Nanobody mutations against the ribonuclease P protein component

A phenylalanine on a helix stands out in the lysine-rich site examined here. The target is the ribonuclease P protein component from unclassified Enterobacteriaceae, and the binder is a 124-residue nanobody.

Target sequence: MIHLNFCKKKRLLSSNFNSIFNNPYRKSNEYYTILSKKNILQYSRLGIIIPKKNIYKAYIRNKIKRIIRECFRLNQYKLPVRDFIVILIKKNIININYINIKKYLKKLWNLY

Starting nanobody: QVQLQESGGGLVQPGSSLRLSCAASGFTDDVFIMHWVRQAPGKGPEWVSSIMLYDDEKNYATSVKGRFSISRDNPSKTLYLQMNSLRPEDSAVYYCAANSITQDGSNVPIRYYRGQGTQVTVSS

The predicted pose of the binder on its target:
């Protein structure tokens, strides 16, 4: 039975980020840019960047991170095995719409 | 202009401790991760440690894990590396480095900066 969990080993560590920044595969929409590279593992890993300029309050950033992780956990079975960095790029979010936070991420995952 | 200025290096005996500092200034971009990288004479750069600035996640090279500790002081924008139980193989120039993110439309440039370094020499 394959578990759709997001355990600690599936978190992309900060030590791994620079290798991905060097010439990554990119996909973007209005809310997100997703950077990715192939890895040598049997599972994908996820890193998340939510710039402070886009979301100032830490508790909101933490909530969005939880939503991104849950979306990844539920969709990882249909994604290629890669290291992914999800970057929130939507600026000037006055009222956070968590439906759109989920929707725009799912749209990008569907393009893989 | 972006500046990373390391300090705190020196000549010490094996088993000693040193604390390196890195003053960071001039960033207009959002800095999201900082690093310590070292380079011994005749060798390539070696990653030592990183800290994610949004959630304080810290990571270490296996060669220094348990002996070195990365931290930062948010108000002063200073990065630290506490180095304990120093060994001769820790001798190197230690560099502070950072990644920043800029948003330019749908393009999301990620930039890398490195300071000029501080010398650490561990010998009897």
């Amino acid at each position: 039975m394959i578990h759709l969990n997001f355990c600690k080993k599936k978190r992309l560590l900060s030590s791994n980020f620079n290798s991905i920044f060097n010439n990554p595969y990119r996909k973007s929409n209005e809310y997100y840019t997703i950077l990715s590279k192939k890895n040598i593992l049997q599972y994908s890993r996820l890193g998340i960047i939510i710039p402070k300029k886009n979301i100032y309050k830490a508790y909101i950033r933490n909530k969005i991170k939880r939503i991104i992780r849950e979306c990844f956990r539920l969709n990882q079975y249909k994604l290629p095995v890669r290291d992914f960095i999800v970057i929130l790029i939507k600026k000037n979010i006055i009222n956070i719409n968590y439906i759109n936070i989920k929707k725009y991420l799912k749209k990008l995952w569907n393009l893989y | 202009q972006v500046q990373l200025q390391e300090s705190g290096g020196g000549l010490v005996q094996p088993g000693s401790s040193l604390r390196l500092s890195c003053a960071a200034s001039g960033f207009t971009d959002d800095v999201f991760i900082m690093h310590w990288v070292r380079q011994a004479p005749g060798k390539g750069p070696e990653w030592v440690s990183s800290i994610m600035l949004y959630d304080d996640e810290k990571n270490y090279a296996t060669s220094v894990k348990g002996r070195f500790s990365i931290s930062r002081d948010n108000p002063s924008k200073t990065l630290y590396l506490q180095m304990n139980s120093l060994r001769p193989e820790d001798s190197a120039v230690y560099y502070c480095a950072a990644n920043s993110i800029t948003q330019d439309g749908s393009n999301v440039p990620i930039r890398y900066y490195r300071g000029q370094g501080t010398q650490v020499t561990v010998s009897s």

All structures and binding outcomes here come from computation, not measurement. Numbering runs sequentially along each chain and follows no antibody scheme. Mutations are always in the binder, and each variant is built on the baseline, the best design so far.

Variant 1. Swapped into the starting baseline, E57I+I110L is predicted to impair binding severely. Beforehand, binder Glu57 in CDR2 grazes target Leu13, and Ile110 in CDR3 rests against target Phe21. The mutant cannot be placed reliably on the target, so contacts cannot explain the loss or assign it to either mutation. Both are dropped.

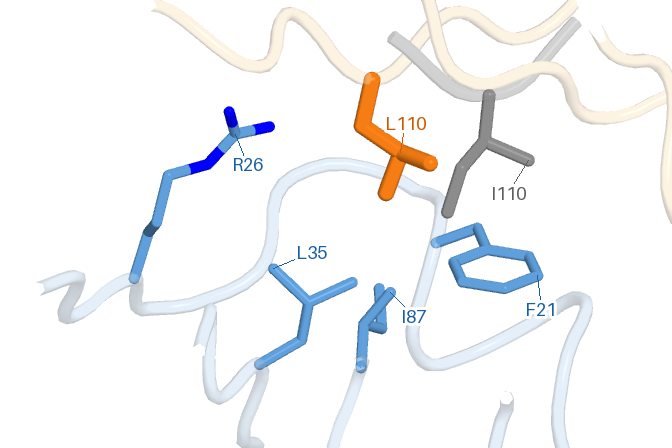
I110L is shown with the old side chain in gray, the new one in orange, and target Phe21, Arg26, Leu35 and Ile87 in blue. Only one of the repeated predictions is pictured each time, with dashes for its possible hydrogen bonds; the text follows the consensus of the predictions, so the two can differ.

Variant 2. The Y54D+N99Q+P109R form is predicted to perform better than the baseline. In CDR2, Tyr54 lies against target Ile50 and Pro51, whereas Asp54 forms salt bridges with target Arg61 and Lys65. In CDR3, Gln99 keeps the asparagine's hydrogen bond to target Asn18 and its packing against Phe21, and position 109 has no lasting contact in either form. Pairing a carboxylate with a basic helix is the likeliest source of the gain, although it is not tested alone. All three mutations enter the baseline.

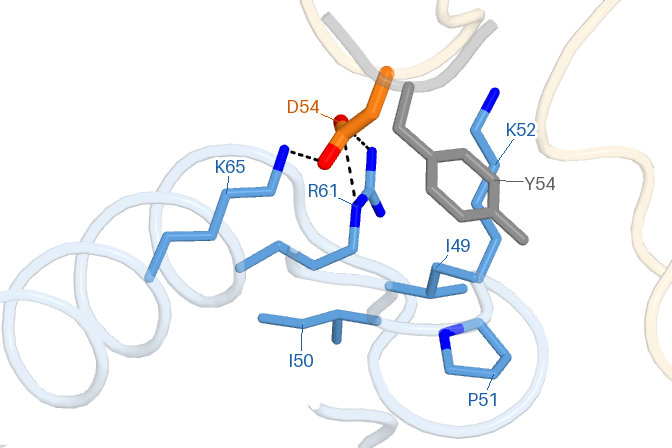
Y54D is shown with target Ile50, Pro51, Arg61 and Lys65.

Variant 3. As a result of M52E, predicted affinity is lost. Binder Met52 in CDR2 leans on target Phe17, while Glu52 hydrogen-bonds to target Ser14. Despite some new packing elsewhere, binder Phe32 and Gln99 lose contact with target Phe21, and binder Asp55 loses its salt bridge to target Lys65. In this background the new bond seems not to repay those losses, and Met52 stays.

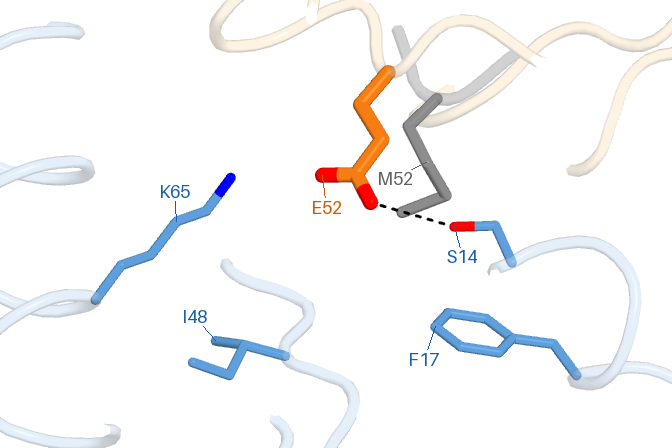
M52E is shown with target Ser14, Phe17, Ile48 and Lys65.

Variant 4. Should S50Y+E57R be adopted, the target is expected to be held more weakly. In CDR2, Ser50 only brushes target Ser14, while Tyr50 covers Leu13 and Ser14 and hydrogen-bonds to the Leu12 backbone. Binder Glu57 has no stable partner, but Arg57 brings positive charge close to target Arg11 and Arg69. That repulsion may outweigh the added contacts, though the pair is not separated. The baseline stands.

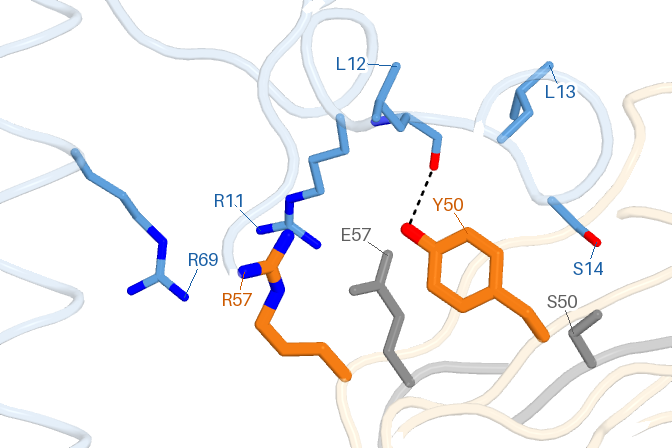
S50Y+E57R is shown with target Arg11, Leu12, Leu13, Ser14 and Arg69.

Variant 5. In simulations of the complex, the I33A+S106L variant is predicted to bind more favorably than the baseline. In CDR1, Ala33 gives up most of the isoleucine's contact with target Ser14. In CDR3, Leu106 packs against target Ser28, which the serine only skims. Binder His35 now meets target Ser14 and Ser15, and Gln99 bonds to the Ser14 backbone, so the smaller alanine may let this helix settle closer. Binder Phe32 and Gln99 leave target Phe21, and the bridge from binder Asp55 to target Lys65 breaks. Both mutations are carried forward, and neither can be credited alone.

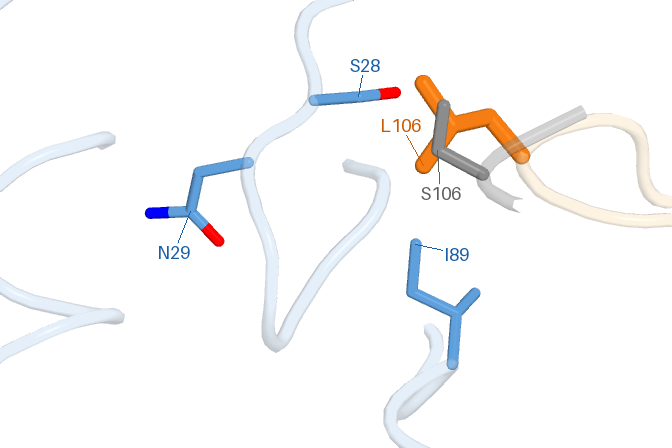
S106L is shown with target Ser28, Asn29 and Ile89.

Variant 6. M52E on the new baseline likely enhances binding, as modelled. Glu52 replaces the methionine's packing against target Ser14 with a hydrogen bond. The backbones of binder Val31 and Asp54 also gain hydrogen bonds to target Lys52 and Asn62, respectively. The Phe21 and Lys65 contacts forfeited in variant 3 are already absent, which may be why the same mutation now pays. Glu52 is kept.

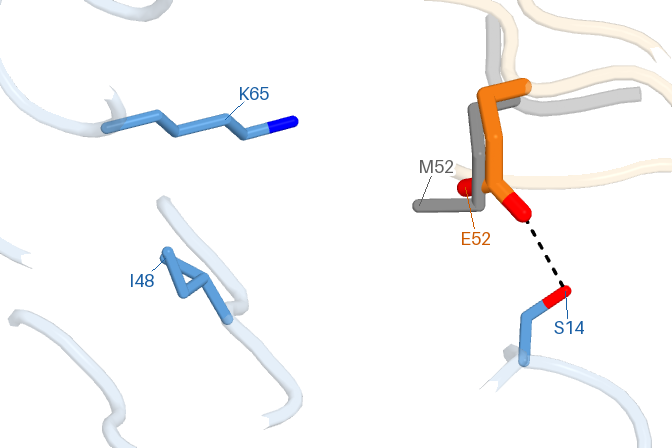
M52E is shown with target Ser14, Ile48 and Lys65.

Variant 7. Swapped into the baseline, I101V leaves predicted binding about the same. Ile101 in CDR3 sits on a hydrophobic patch formed by target Ile49, Pro51 and Ile87, and the shorter valine still reaches the first two. Binder Phe32 loses target Ile49 while binder Val108 gains target Phe21, plausibly an even trade. Ile101 stays.

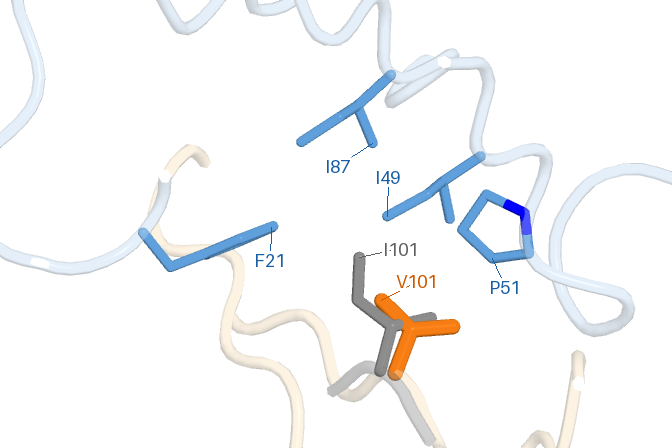
I101V is shown with target Phe21, Ile49, Pro51 and Ile87.

Variant 8. The D29Y+I101H form is predicted to perform far worse than the baseline. Binder Asp29 in CDR1 has no regular partner, while Ile101 fills the target's hydrophobic patch. No dependable bound arrangement emerges for the mutant. A polar imidazole could suit that patch poorly, but Tyr29 cannot be cleared of blame. Neither is kept.

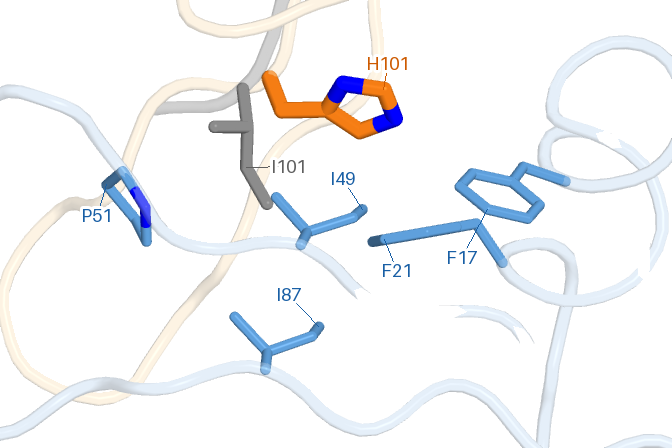
I101H is shown with the variant laid onto the earlier design's pose, beside target Phe17, Phe21, Ile49, Pro51 and Ile87.

Variant 9. As a result of F32E+A33G+L106T, computed affinity falls. Phe32 in CDR1 spans target Phe17 and Ile49, but Glu32 reaches only Phe17. Gly33, like the alanine, hardly meets target Ser14, and Thr106 packs against target Ile89, which Leu106 only grazes. Hydrogen bonds from binder Asp30 to target Lys53 and binder Val31 to target Lys52 disappear. Placing a charge on a nonpolar surface is a plausible cause, though not an isolated one. The baseline is unchanged.

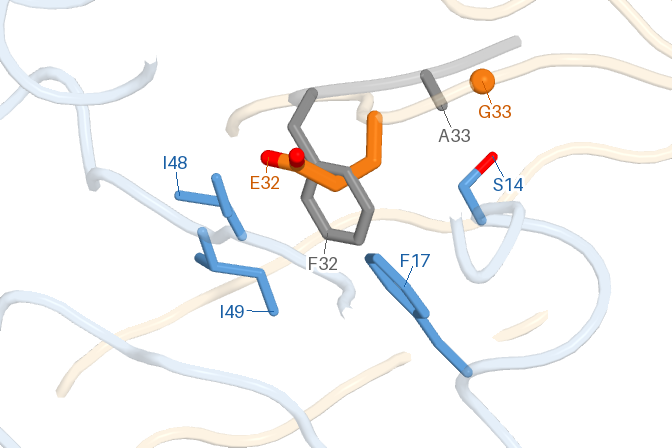
F32E+A33G is shown with target Ser14, Phe17, Ile48 and Ile49.

Variant 10. Should D29E be adopted, the target is expected to be held about as tightly. Neither acid makes a persistent contact, so the extra methylene apparently has nothing to act on. Asp29 remains.

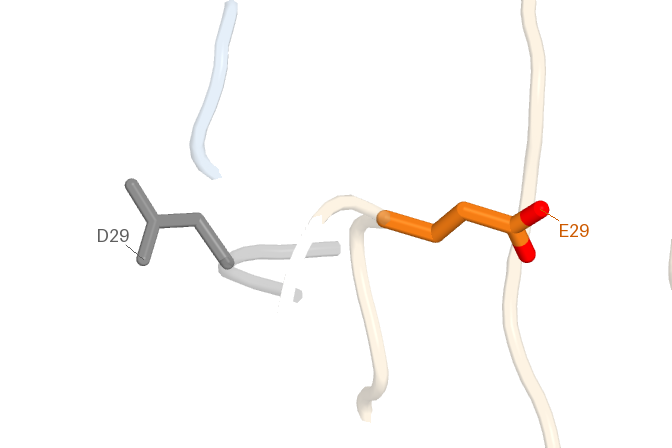
D29E is shown with the old binder laid onto the new pose and no target residue near enough to draw.

Variant 11. In simulations, the F32V variant is predicted to bind far less favorably than the baseline. Valine loses the ring's contacts with target Phe17 and Ile49 and merely brushes Ser14. Neighboring binder Asp30 and Val31 also lose their hydrogen bonds to the target loop at Lys52 and Lys53. This single mutation suggests that hydrophobicity is not enough, and that position 32 needs reach to keep CDR1 seated. Phe32 stays.

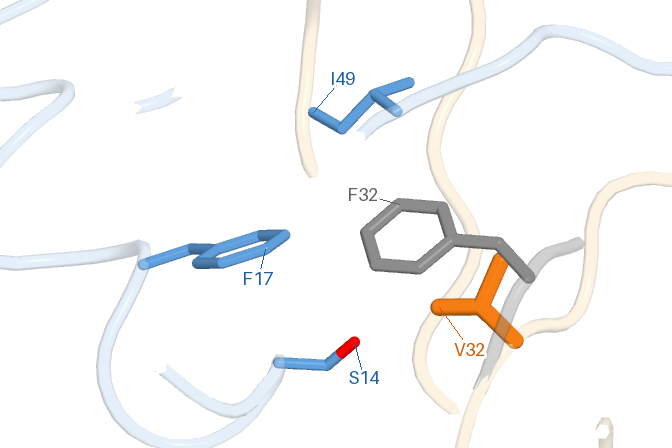
F32V is shown with target Ser14, Phe17 and Ile49.

Variant 12. As modelled, F32R likely diminishes binding. Arg32 keeps the contact with target Ile49 and bonds to the Ile48 backbone, but it gives up Phe17 and lies near the positive Lys65. Binder Gln99 also loses its hydrogen bond to target Asn18. Arginine's length may explain why it costs less than valine, while its charge appears ill suited here. It is not kept.

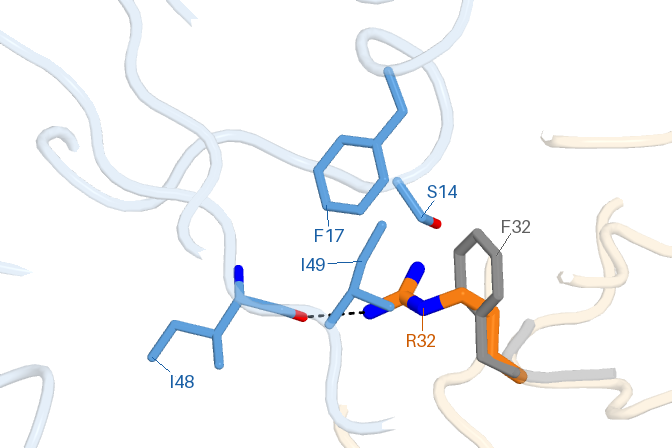
F32R is shown with target Ser14, Phe17, Ile48 and Ile49.

Variant 13. Swapped into the baseline, D54Y+Q103E sharply impairs predicted binding. Tyr54 returns to target Ile50 and Pro51, abandoning the salt bridges to Arg61 and Lys65. In CDR3, Glu103 keeps the glutamine's hydrogen bond to target Asn54 and forms a salt bridge with Lys91, but loses its hold on Ile89. The result mirrors variant 2 and supports a role for Asp54, although Glu103 may contribute to the loss. Both mutations are dropped.

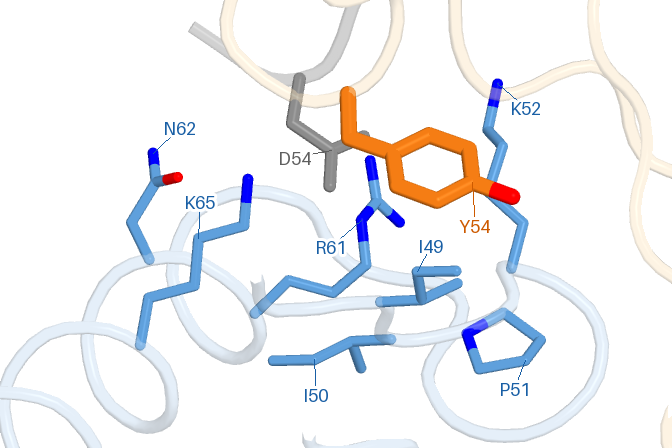
D54Y is shown with target Ile50, Pro51, Lys52, Arg61, Asn62 and Lys65.

Variant 14. The Q103F+L106W form is predicted to perform worse than the baseline. Phe103 packs against target Pro51 and Ile89, and Trp106 spreads over target Asn29, Glu30 and Ile89, where leucine makes little contact. Phenylalanine, however, cannot supply the glutamine's hydrogen bonds to target Asn54 and the Ile89 backbone. The extra aromatic surface seemingly fails to replace them, and the baseline stands.

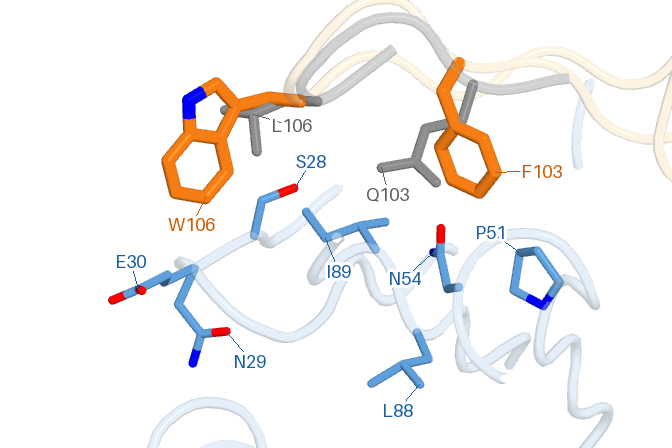
Q103F+L106W is shown with target Asn29, Glu30, Pro51, Asn54 and Ile89.

Variant 15. As a result of D30S+H35W+L106Y, much predicted affinity is lost. In CDR1, Ser30 lacks the aspartate's hydrogen bonds to the backbone of target Lys52 and Lys53, and Trp35 keeps target Ser15 but loses Ser14. Tyr106 firms up a light contact with target Ile89. Releasing the loop and crowding the helix are both plausible causes. None of the three is kept.

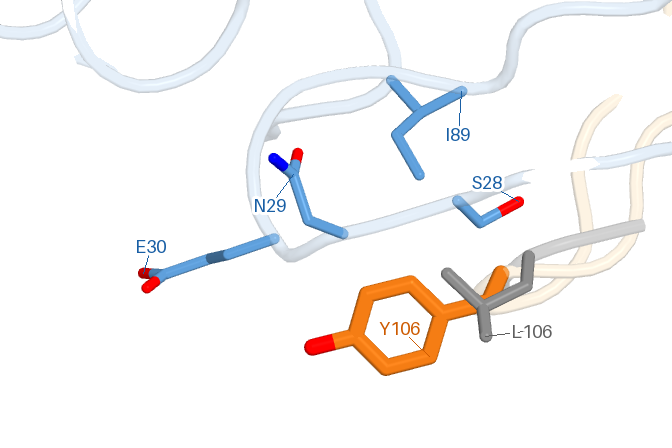
L106Y is shown with target Ser28, Asn29, Glu30 and Ile89.

Variant 16. Should S50Y+D54Q+I110V be adopted, the target is expected to be held far more weakly. Tyr50 again covers target Leu13 and Ser14. Neutral Gln54 hydrogen-bonds to target Lys65 and the Ile50 backbone but cannot form the aspartate's salt bridges. Val110 retains only target Phe21, where isoleucine also reaches Phe17 and Asn18, and CDR1 loses its bonds to the target's Lys52 loop. Lost charge and lost packing may both matter. The baseline is retained.

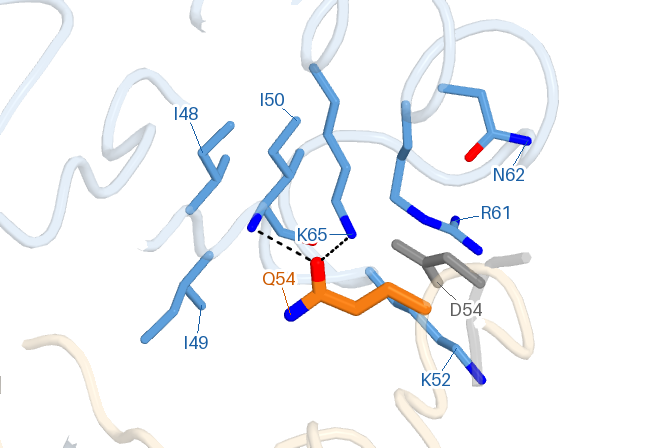
D54Q is shown with target Ile50, Arg61, Asn62 and Lys65.

Variant 17. In simulations, the R109K variant is predicted to bind about as favorably as the baseline. Both side chains are positive and only skim target Phe21, consistent with a peripheral position. Arg109 stays.

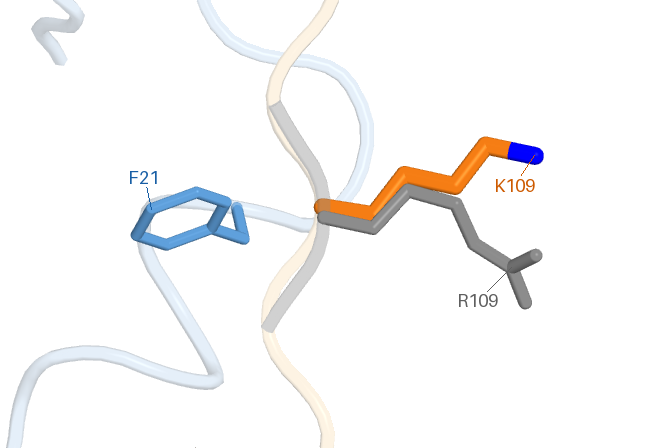
R109K is shown with target Phe21.

The best design overall is variant 6, which carries I33A+M52E+Y54D+N99Q+S106L+P109R. It is predicted to bind far better than the starting nanobody, and its interface is modelled with confidence.

Final sequence: QVQLQESGGGLVQPGSSLRLSCAASGFTDDVFAMHWVRQAPGKGPEWVSSIELDDDEKNYATSVKGRFSISRDNPSKTLYLQMNSLRPEDSAVYYCAAQSITQDGLNVRIRYYRGQGTQVTVSS

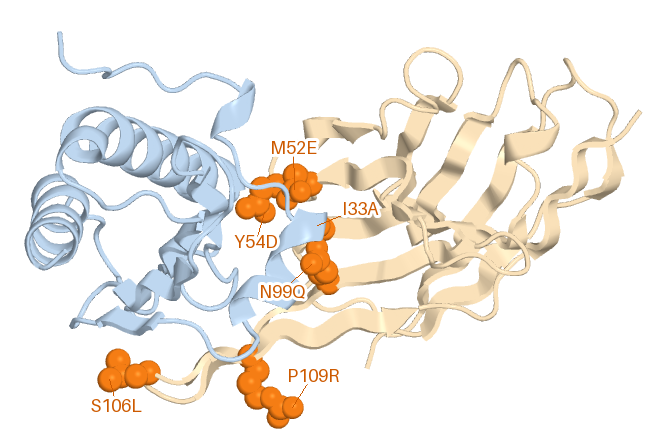
The final complex is shown with the target in pale blue, the binder in pale orange, and side chains that differ from the start as orange spheres.

The predictions favor a binder with a hydrophobic center flanked by acids. The clearest preference is for binder Phe32, whose ring spans target Phe17 and Ile49. Isoleucine or valine at 101 suits the adjoining patch, and Ile110 covers target Phe17 and Phe21. Around this center, binder Asp54 pairs with target Arg61 and Lys65, Glu57 with target Arg11, and Asp30 with the backbone of the target's Lys52 loop. Glutamines at 99 and 103 supply hydrogen bonds to target Asn18 and Asn54. Support for these polar positions and for Ile110 comes only from combined mutations.

Context also counts, since binder Glu52 is favored only once Ala33 and Leu106 are present, whereas conservative swaps at 29 and 109 make little difference. The predictions disfavor a small or charged side chain at 32. Less directly, they argue against removing the acid at 30 or 54, putting positive charge at 57, and trading the hydrogen bonds of Gln103 for aromatic bulk.